The target is the bacterial Zeta toxin family protein, and the binder is a 64-residue minibinder.

Target sequence: MKKVLYIISGANGSGKTTFGKNLQLQLGFKFINADEIAKELDPDNSTGGKLTAGREFFKQIDDEIEHKHSFIIESTLSGKYLKRLVLEVADKGYSVELIYIFLESPLVCIERIKERILHGRHFVPDNDVIRRFYRSKNNFWNVYRHLSDKWLLIYNSELSFKEFCIGSRDKYLLNDAELFSKFQKDISDGHE
Starting binder, the first baseline: QDEIEERLKAIEAFQERLLERIIKAGLSGDPPIRKFLKAIGFSLFMLIWRLRLIQFDEEEEEEE

A model of the two together, with the target as the first chain:
Amino acid sequence: MKKVLYIISGANGSGKTTFGKNLQLQLGFKFINADEIAKELDPDNSTGGKLTAGREFFKQIDDEIEHKHSFIIESTLSGKYLKRLVLEVADKGYSVELIYIFLESPLVCIERIKERILHGRHFVPDNDVIRRFYRSKNNFWNVYRHLSDKWLLIYNSELSFKEFCIGSRDKYLLNDAELFSKFQKDISDGHE
Amino acid sequence: QDEIEERLKAIEAFQERLLERIIKAGLSGDPPIRKFLKAIGFSLFMLIWRLRLIQFDEEEEEEE
Repeated sequence: MKKVLYIISGANGSGKTTFGKNLQLQLGFKFINADEIAKELDPDNSTGGKLTAGREFFKQIDDEIEHKHSFIIESTLSGKYLKRLVLEVADKGYSVELIYIFLESPLVCIERIKERILHGRHFVPDNDVIRRFYRSKNNFWNVYRHLSDKWLLIYNSELSFKEFCIGSRDKYLLNDAELFSKFQKDISDGHE
Repeated sequence: QDEIEERLKAIEAFQERLLERIIKAGLSGDPPIRKFLKAIGFSLFMLIWRLRLIQFDEEEEEEE
């Protein structure tokens, strides 16, 4: 049976964790989330919890690959580790399915993050949210879809998820051209 | 092919009616009902996703 790696991606605040938990409930596969691992290992971040969580994240991935399980990860598409992981699992016979959750603008991402801040904490500067928004979009389109056996563009209205484009590597089929045009805006292949 | 497209349209119409109910539940301040309806919505999304994969695979075969 072909094993599948599901990669759930999108900018901060796009709904990656919600989508991943729902997908886990539907498919029964393990959902590996570095942020949740960091919270479990070092809630106070007193010992550099991100580094420890990173090691545990990869340990859990290696365990799933060793046992030939399908599994789900959450990624911002920012780290160079992900390209190596995708190539490794493909070499080991996995199918890679990449999901990108799109929000119309970085302003929607900022609004979602501000709801978290209203619980007493200022978390991420607006400029960093904007930069990460465009970087993840560009990495999805220019790098990771080409490495993926199947990929999916999803719009999150907070009320529902809607697929607007489905593809495999370089080929794709649109479901909503207006949303796709908004997604394509400011991608680095000649946009003004 | 025509059958897949027809099923997709029917499920998408149901999703729109479900979305109206989700909005209404939010306006009435009923979070458990809104959460339940969103879970149904995700199951419908999964079904649409599977049908779209079949549609995509069939179009790839025709372009050969």

Every structure and every effect on binding described here was computed by a structure prediction model scoring the interface; none was measured.

The first variant carries L19Y on helix 1 and W49Y on helix 2, and it is a poorer predicted binder than the baseline. Y19 still rests on the target's L159 and also reaches S160. W49 had covered the target's Y6, L23, I99 and L152; Y49 keeps only L152 from that set, adding I166 and an H-bond to E97. A likely reason is that the smaller ring fills the greasy pocket less well, though the two changes were made together. The baseline stays as it was.

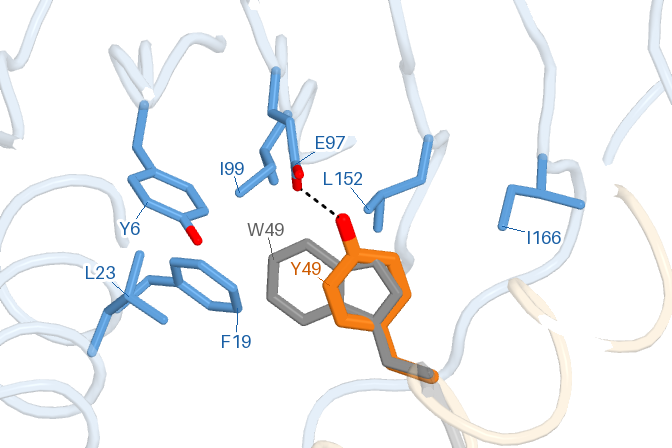
W49Y, with the old side chain in gray, the new one in orange and target residues including Y6, L23, I99 and L152 in blue. Each close-up shows one of several predicted models, with close polar atoms joined by dashes; the text counts only contacts that most of the models share.

Next come F42V and F56Y, both on helix 2. This variant ranks far lower. F42 sits among the target's F19, N22, L23, Q26 and F161, while F56 lies across I166, G167, S168, K171, Y172 and L173. The model cannot place the variant reliably, so its new contacts are unknown. Valine is much smaller than phenylalanine and probably leaves the F42 site underfilled, but the pair cannot be separated here.

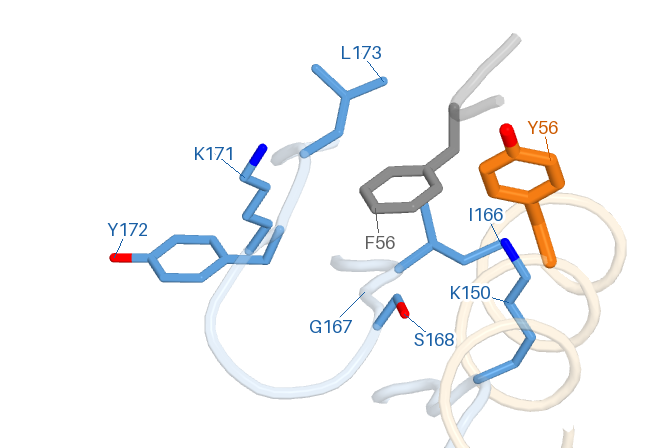
F56Y, laid onto the earlier design's pose, near the target's I166, S168, K171 and Y172.

Another variant combines I22V, F42Y, R52G and E59R, and is expected to be a far weaker binder. In the baseline, I22 on helix 1 touches the target's L159, and E59 near the end of helix 2 touches L173. R52 does more: it forms a salt bridge with E163, an H-bond to the backbone of L173, and contacts with I166 and N175. Glycine has no side chain to do any of this, which may account for much of the loss, although any of the four changes could contribute.

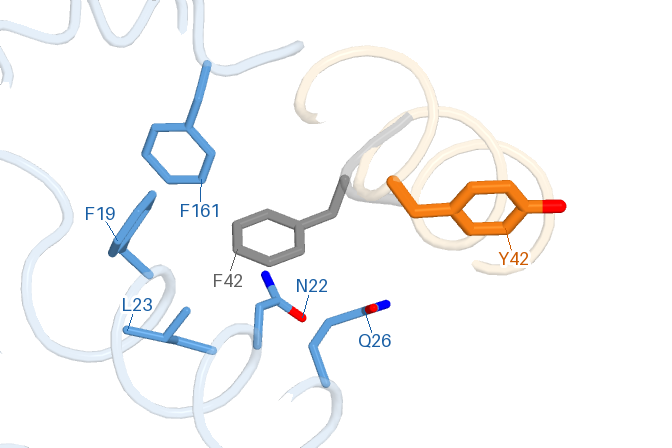
F42Y, laid onto the earlier design's pose, among the target's F19, N22, L23, Q26 and F161.

F42T, F45Q, M46L and F56Y all fall on helix 2. Together they make the modelled interaction far weaker. F45 covers the target's F19, I154 and F161, next to F42's site, and M46 touches L23 and Q26. Threonine and glutamine put polar groups where the baseline has aromatic rings against a largely hydrophobic patch, a plausible cause of the drop. With no dependable pose, the share of each change stays open.

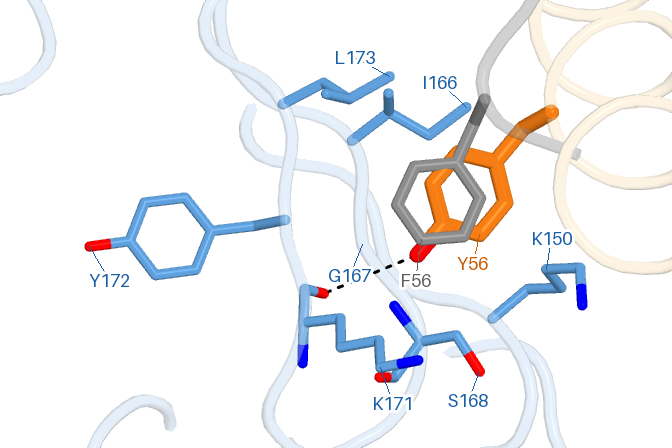
F56Y beside the target's I166, G167, S168, K171 and Y172.

On helix 1, E12K and L19E are tried together, and this variant is a better predicted binder. E12 made only slight contact with the target's N175, whereas K12 forms an H-bond with it. L19 merely rested on L159; E19 keeps that contact and adds an H-bond to S160 and a salt bridge with K162. K38 loses its contact with L159. Placing a negative charge near the target's lysine probably helps, but the two changes are not isolated. Both K12 and E19 are carried forward into the new baseline.

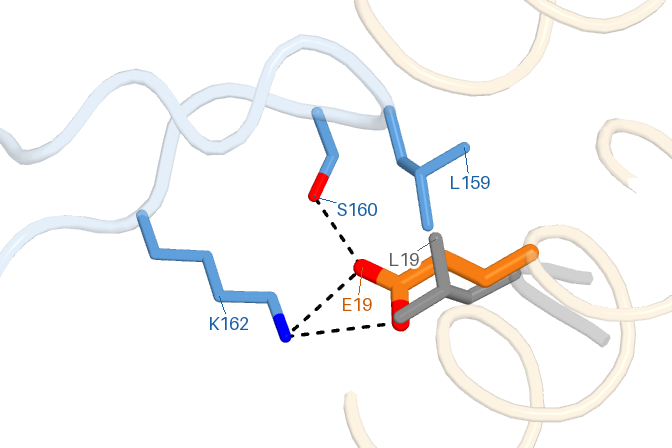
L19E beside the target's L159, S160 and K162.

F45H and R52S follow, and the result ranks far lower than the new baseline. Histidine is smaller and more polar than the phenylalanine that met the target's F19, I154 and F161. Serine is too short and uncharged to replace R52's salt bridge with E163. Either loss could matter, and the model offers no trustworthy pose to tell them apart.

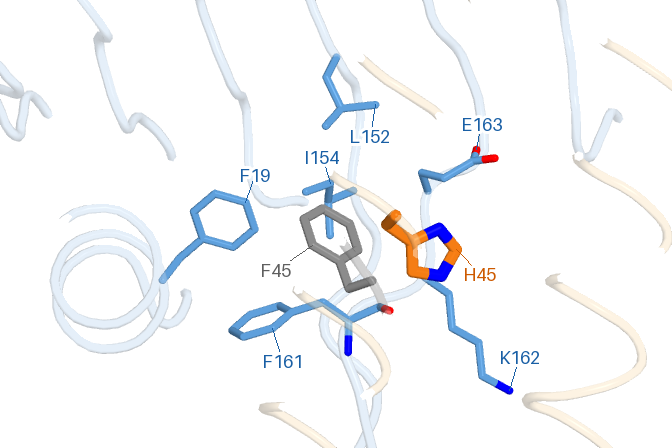
F45H near the target's F19, I154 and F161.

Now K12A, E19R, L53M and F56L are combined, giving a weaker predicted binder. A12 has no lasting contact with the target, and R19 keeps L159 but loses both S160 and K162. That fits simple electrostatics, since arginine and the target's lysine are both positive. L56 drops K171, Y172 and L173, while M53 retains L53's contacts with K150 and I166. A few gains appear elsewhere, including an H-bond from R52 to the backbone of L174, but they do not offset the losses in the ranking.

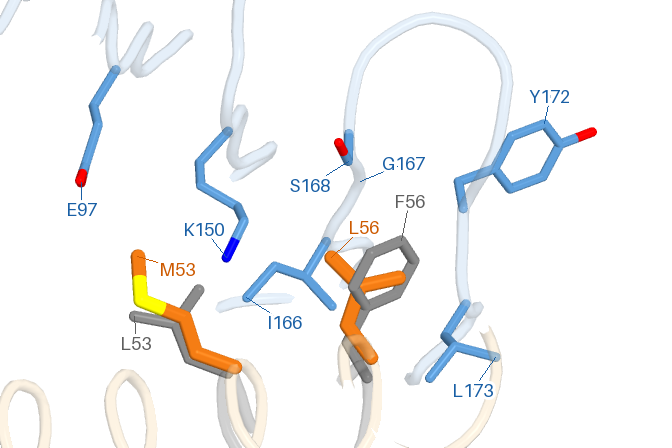
F56L and L53M near the target's K150, I166, G167, S168 and Y172.

I40L, I48L, F56Y and E60M, all on helix 2, make a variant that ranks higher than the baseline. Y56 gives up contact with the target's K171 and L173 but gains an H-bond to the backbone of S168, using a hydroxyl that phenylalanine lacks. M60 touches K171, as E60 did. Positions 40 and 48 have no lasting target contact before or after, so the contacts do not explain what those leucines do. F56Y was also part of two earlier variants that fell far behind, which suggests that their other changes did the damage. L40, L48, Y56 and M60 all join the baseline.

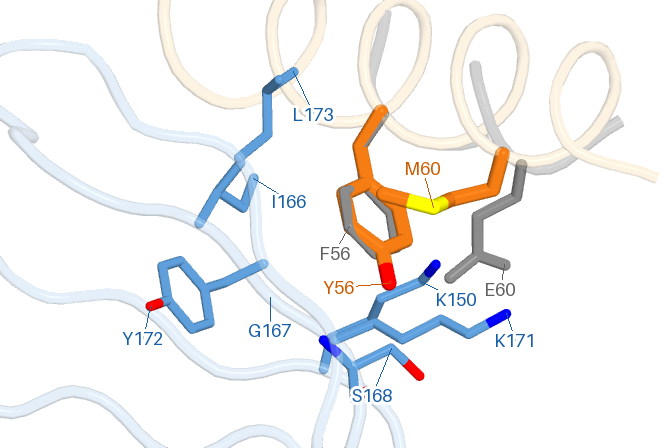
F56Y and E60M near the target's I166, G167, S168, K171 and Y172.

G26K on helix 1 and R52F on helix 2 make the next variant, which is expected to bind far more weakly. G26 has no lasting contact with the target, so attention falls on R52. Phenylalanine is large but uncharged, and cannot form the salt bridge with E163. That is the likelier problem, though a lysine in place of glycine might also disturb the binder itself.

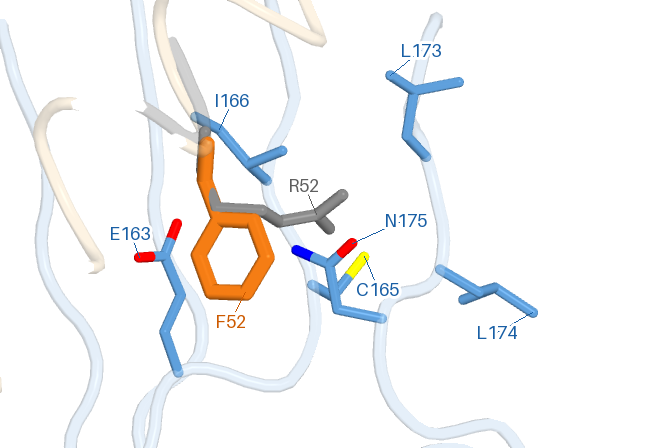
R52F near the target's E163, I166, L173 and N175.

R52K, Q55G, Y56Q and M60D are then changed at once, and the modelled interaction becomes far weaker. Lysine keeps the positive charge at position 52, so charge alone does not rescue this combination. Meanwhile G55 has no side chain to meet the target's L173 as Q55 did, and Q56 lacks the aromatic ring that lay against I166 and Y172. The blame cannot be divided among the four.

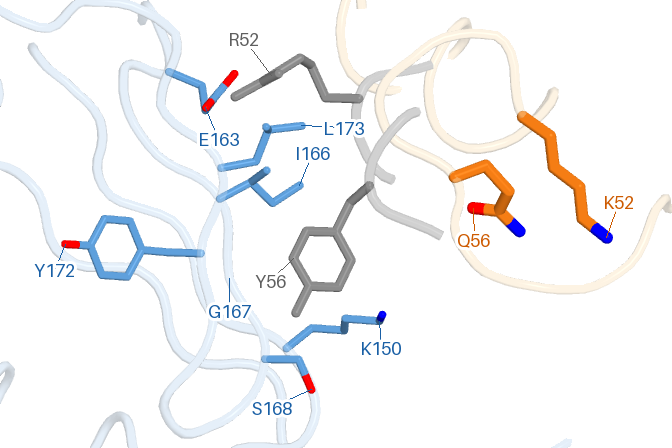
Y56Q and R52K, laid onto the earlier design's pose, near the target's E163, I166, S168, Y172 and L173.

K12I, L53K, Q55H and E63L form a variant that is a far poorer predicted binder. L53 meets the target's K150 and I166, so K53 would bring a positive charge towards another lysine, a reasonable suspect. I12 cannot make the side-chain H-bond that K12 has with N175. E63 has only marginal contact with K171, so its role is hard to judge.

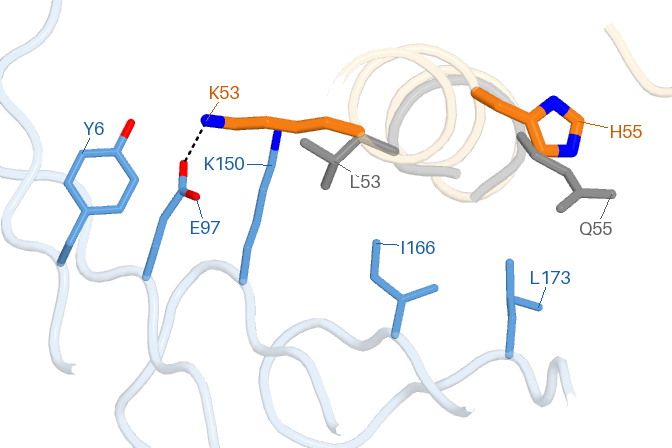
L53K and Q55H near the target's K150, I166 and L173.

With F42L, M46L, R52H and E59D, the variant drops far below the baseline. Leucine is hydrophobic but not aromatic, so it may not fill the space F42 occupies between the target's F19 and F161. Histidine is shorter than arginine and may fail to match its links to E163 and L173. M46, which here touches L23, Q26 and L27, changes too, and no single cause can be named.

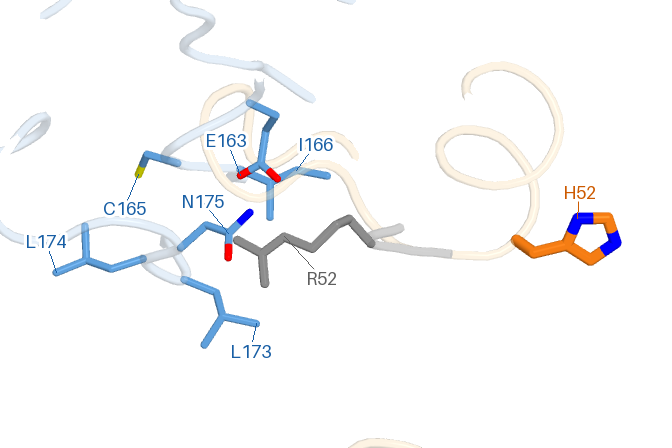
R52H, laid onto the earlier design's pose, near the target's E163, I166, L173 and N175.

I22T, R52S, E59Y and E63Y come as a set, and they too are expected to give a far weaker binder. Serine again removes the charge that pairs with the target's E163, and threonine is more polar than the isoleucine that met L159. Those two changes are the most natural suspects, but the model gives no firm placement to confirm it.

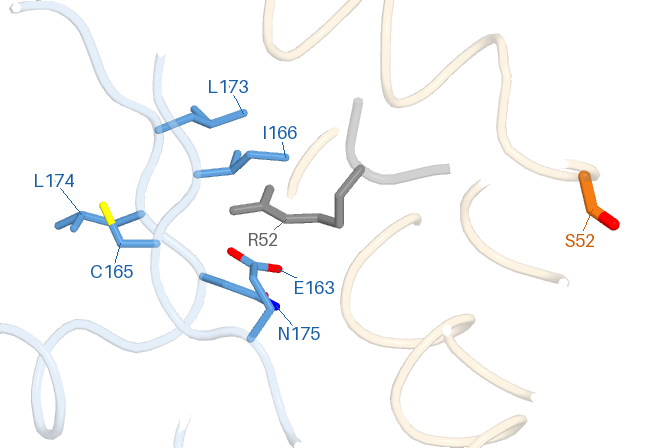
R52S, laid onto the earlier design's pose, near the target's E163, I166, L173 and N175.

E19K, I23L, Q55E and Y56K produce another variant that ranks far lower. K19 reverses the charge facing the target's K162, and K56 swaps an aromatic ring for a positive charge close to K171. Repulsion at either place would fit the result. I23L is a mild change at a residue touching L159, and its effect cannot be read separately.

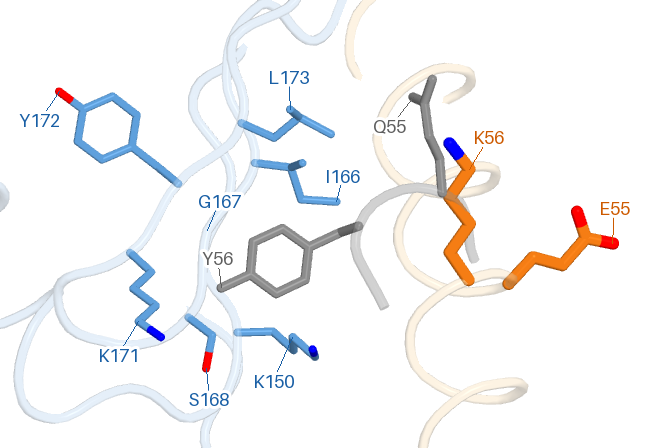
Y56K and Q55E, laid onto the earlier design's pose, near the target's I166, S168, K171, Y172 and L173.

I22K, R34S, W49R and E59D make a variant whose modelled interaction is far weaker than the baseline's. W49 covers the target's Y6, I99 and L152, and arginine would put a charge into that hydrophobic setting. I22K does something similar beside L159. R34 has little contact to lose, so the two new charges are the better guess, without proof of which matters more.

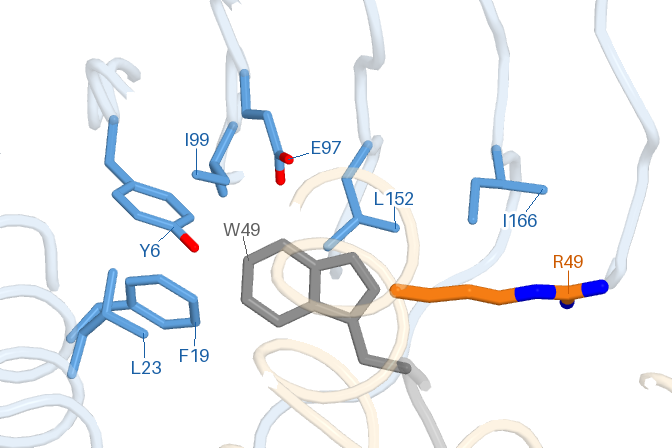
W49R, laid onto the earlier design's pose, near the target's Y6, L23, I99 and L152.

The best design overall is therefore the baseline holding K12, E19, L40, L48, Y56 and M60, which ranks far higher than the starting binder.

Final binder: QDEIEERLKAIKAFQERLEERIIKAGLSGDPPIRKFLKALGFSLFMLLWRLRLIQYDEEMEEEE

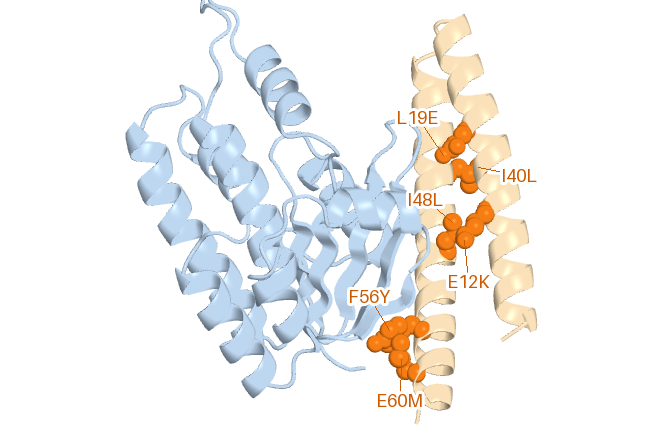
The whole final complex, with the target in pale blue, the binder in pale orange and the side chains that differ from the start as orange spheres.

For this target, the predictions favor a second helix that presents a continuous hydrophobic face with a few well-placed polar groups. F42, F45 and W49 cover the patch around the target's F19, I99, L152, I154 and F161, and large aromatic side chains look best there. Every smaller or more polar replacement tried at these positions sat in a lower-ranked variant, always alongside other changes. R52 appears hardest to replace: glycine, serine, phenylalanine, lysine and histidine all occurred in variants that fell far behind, so both its charge and its shape may count. Position 56 favors an aromatic ring, with tyrosine adding an H-bond to S168's backbone; leucine, glutamine and lysine there all came with poorer rankings. On helix 1, an acid at position 19 suits the target's K162, and a lysine at 12 can reach N175. The things to avoid are positive charges facing K162, K150 or K171, and polar or charged groups in the hydrophobic patch. These lessons keep some doubt, because no change was ever tested alone.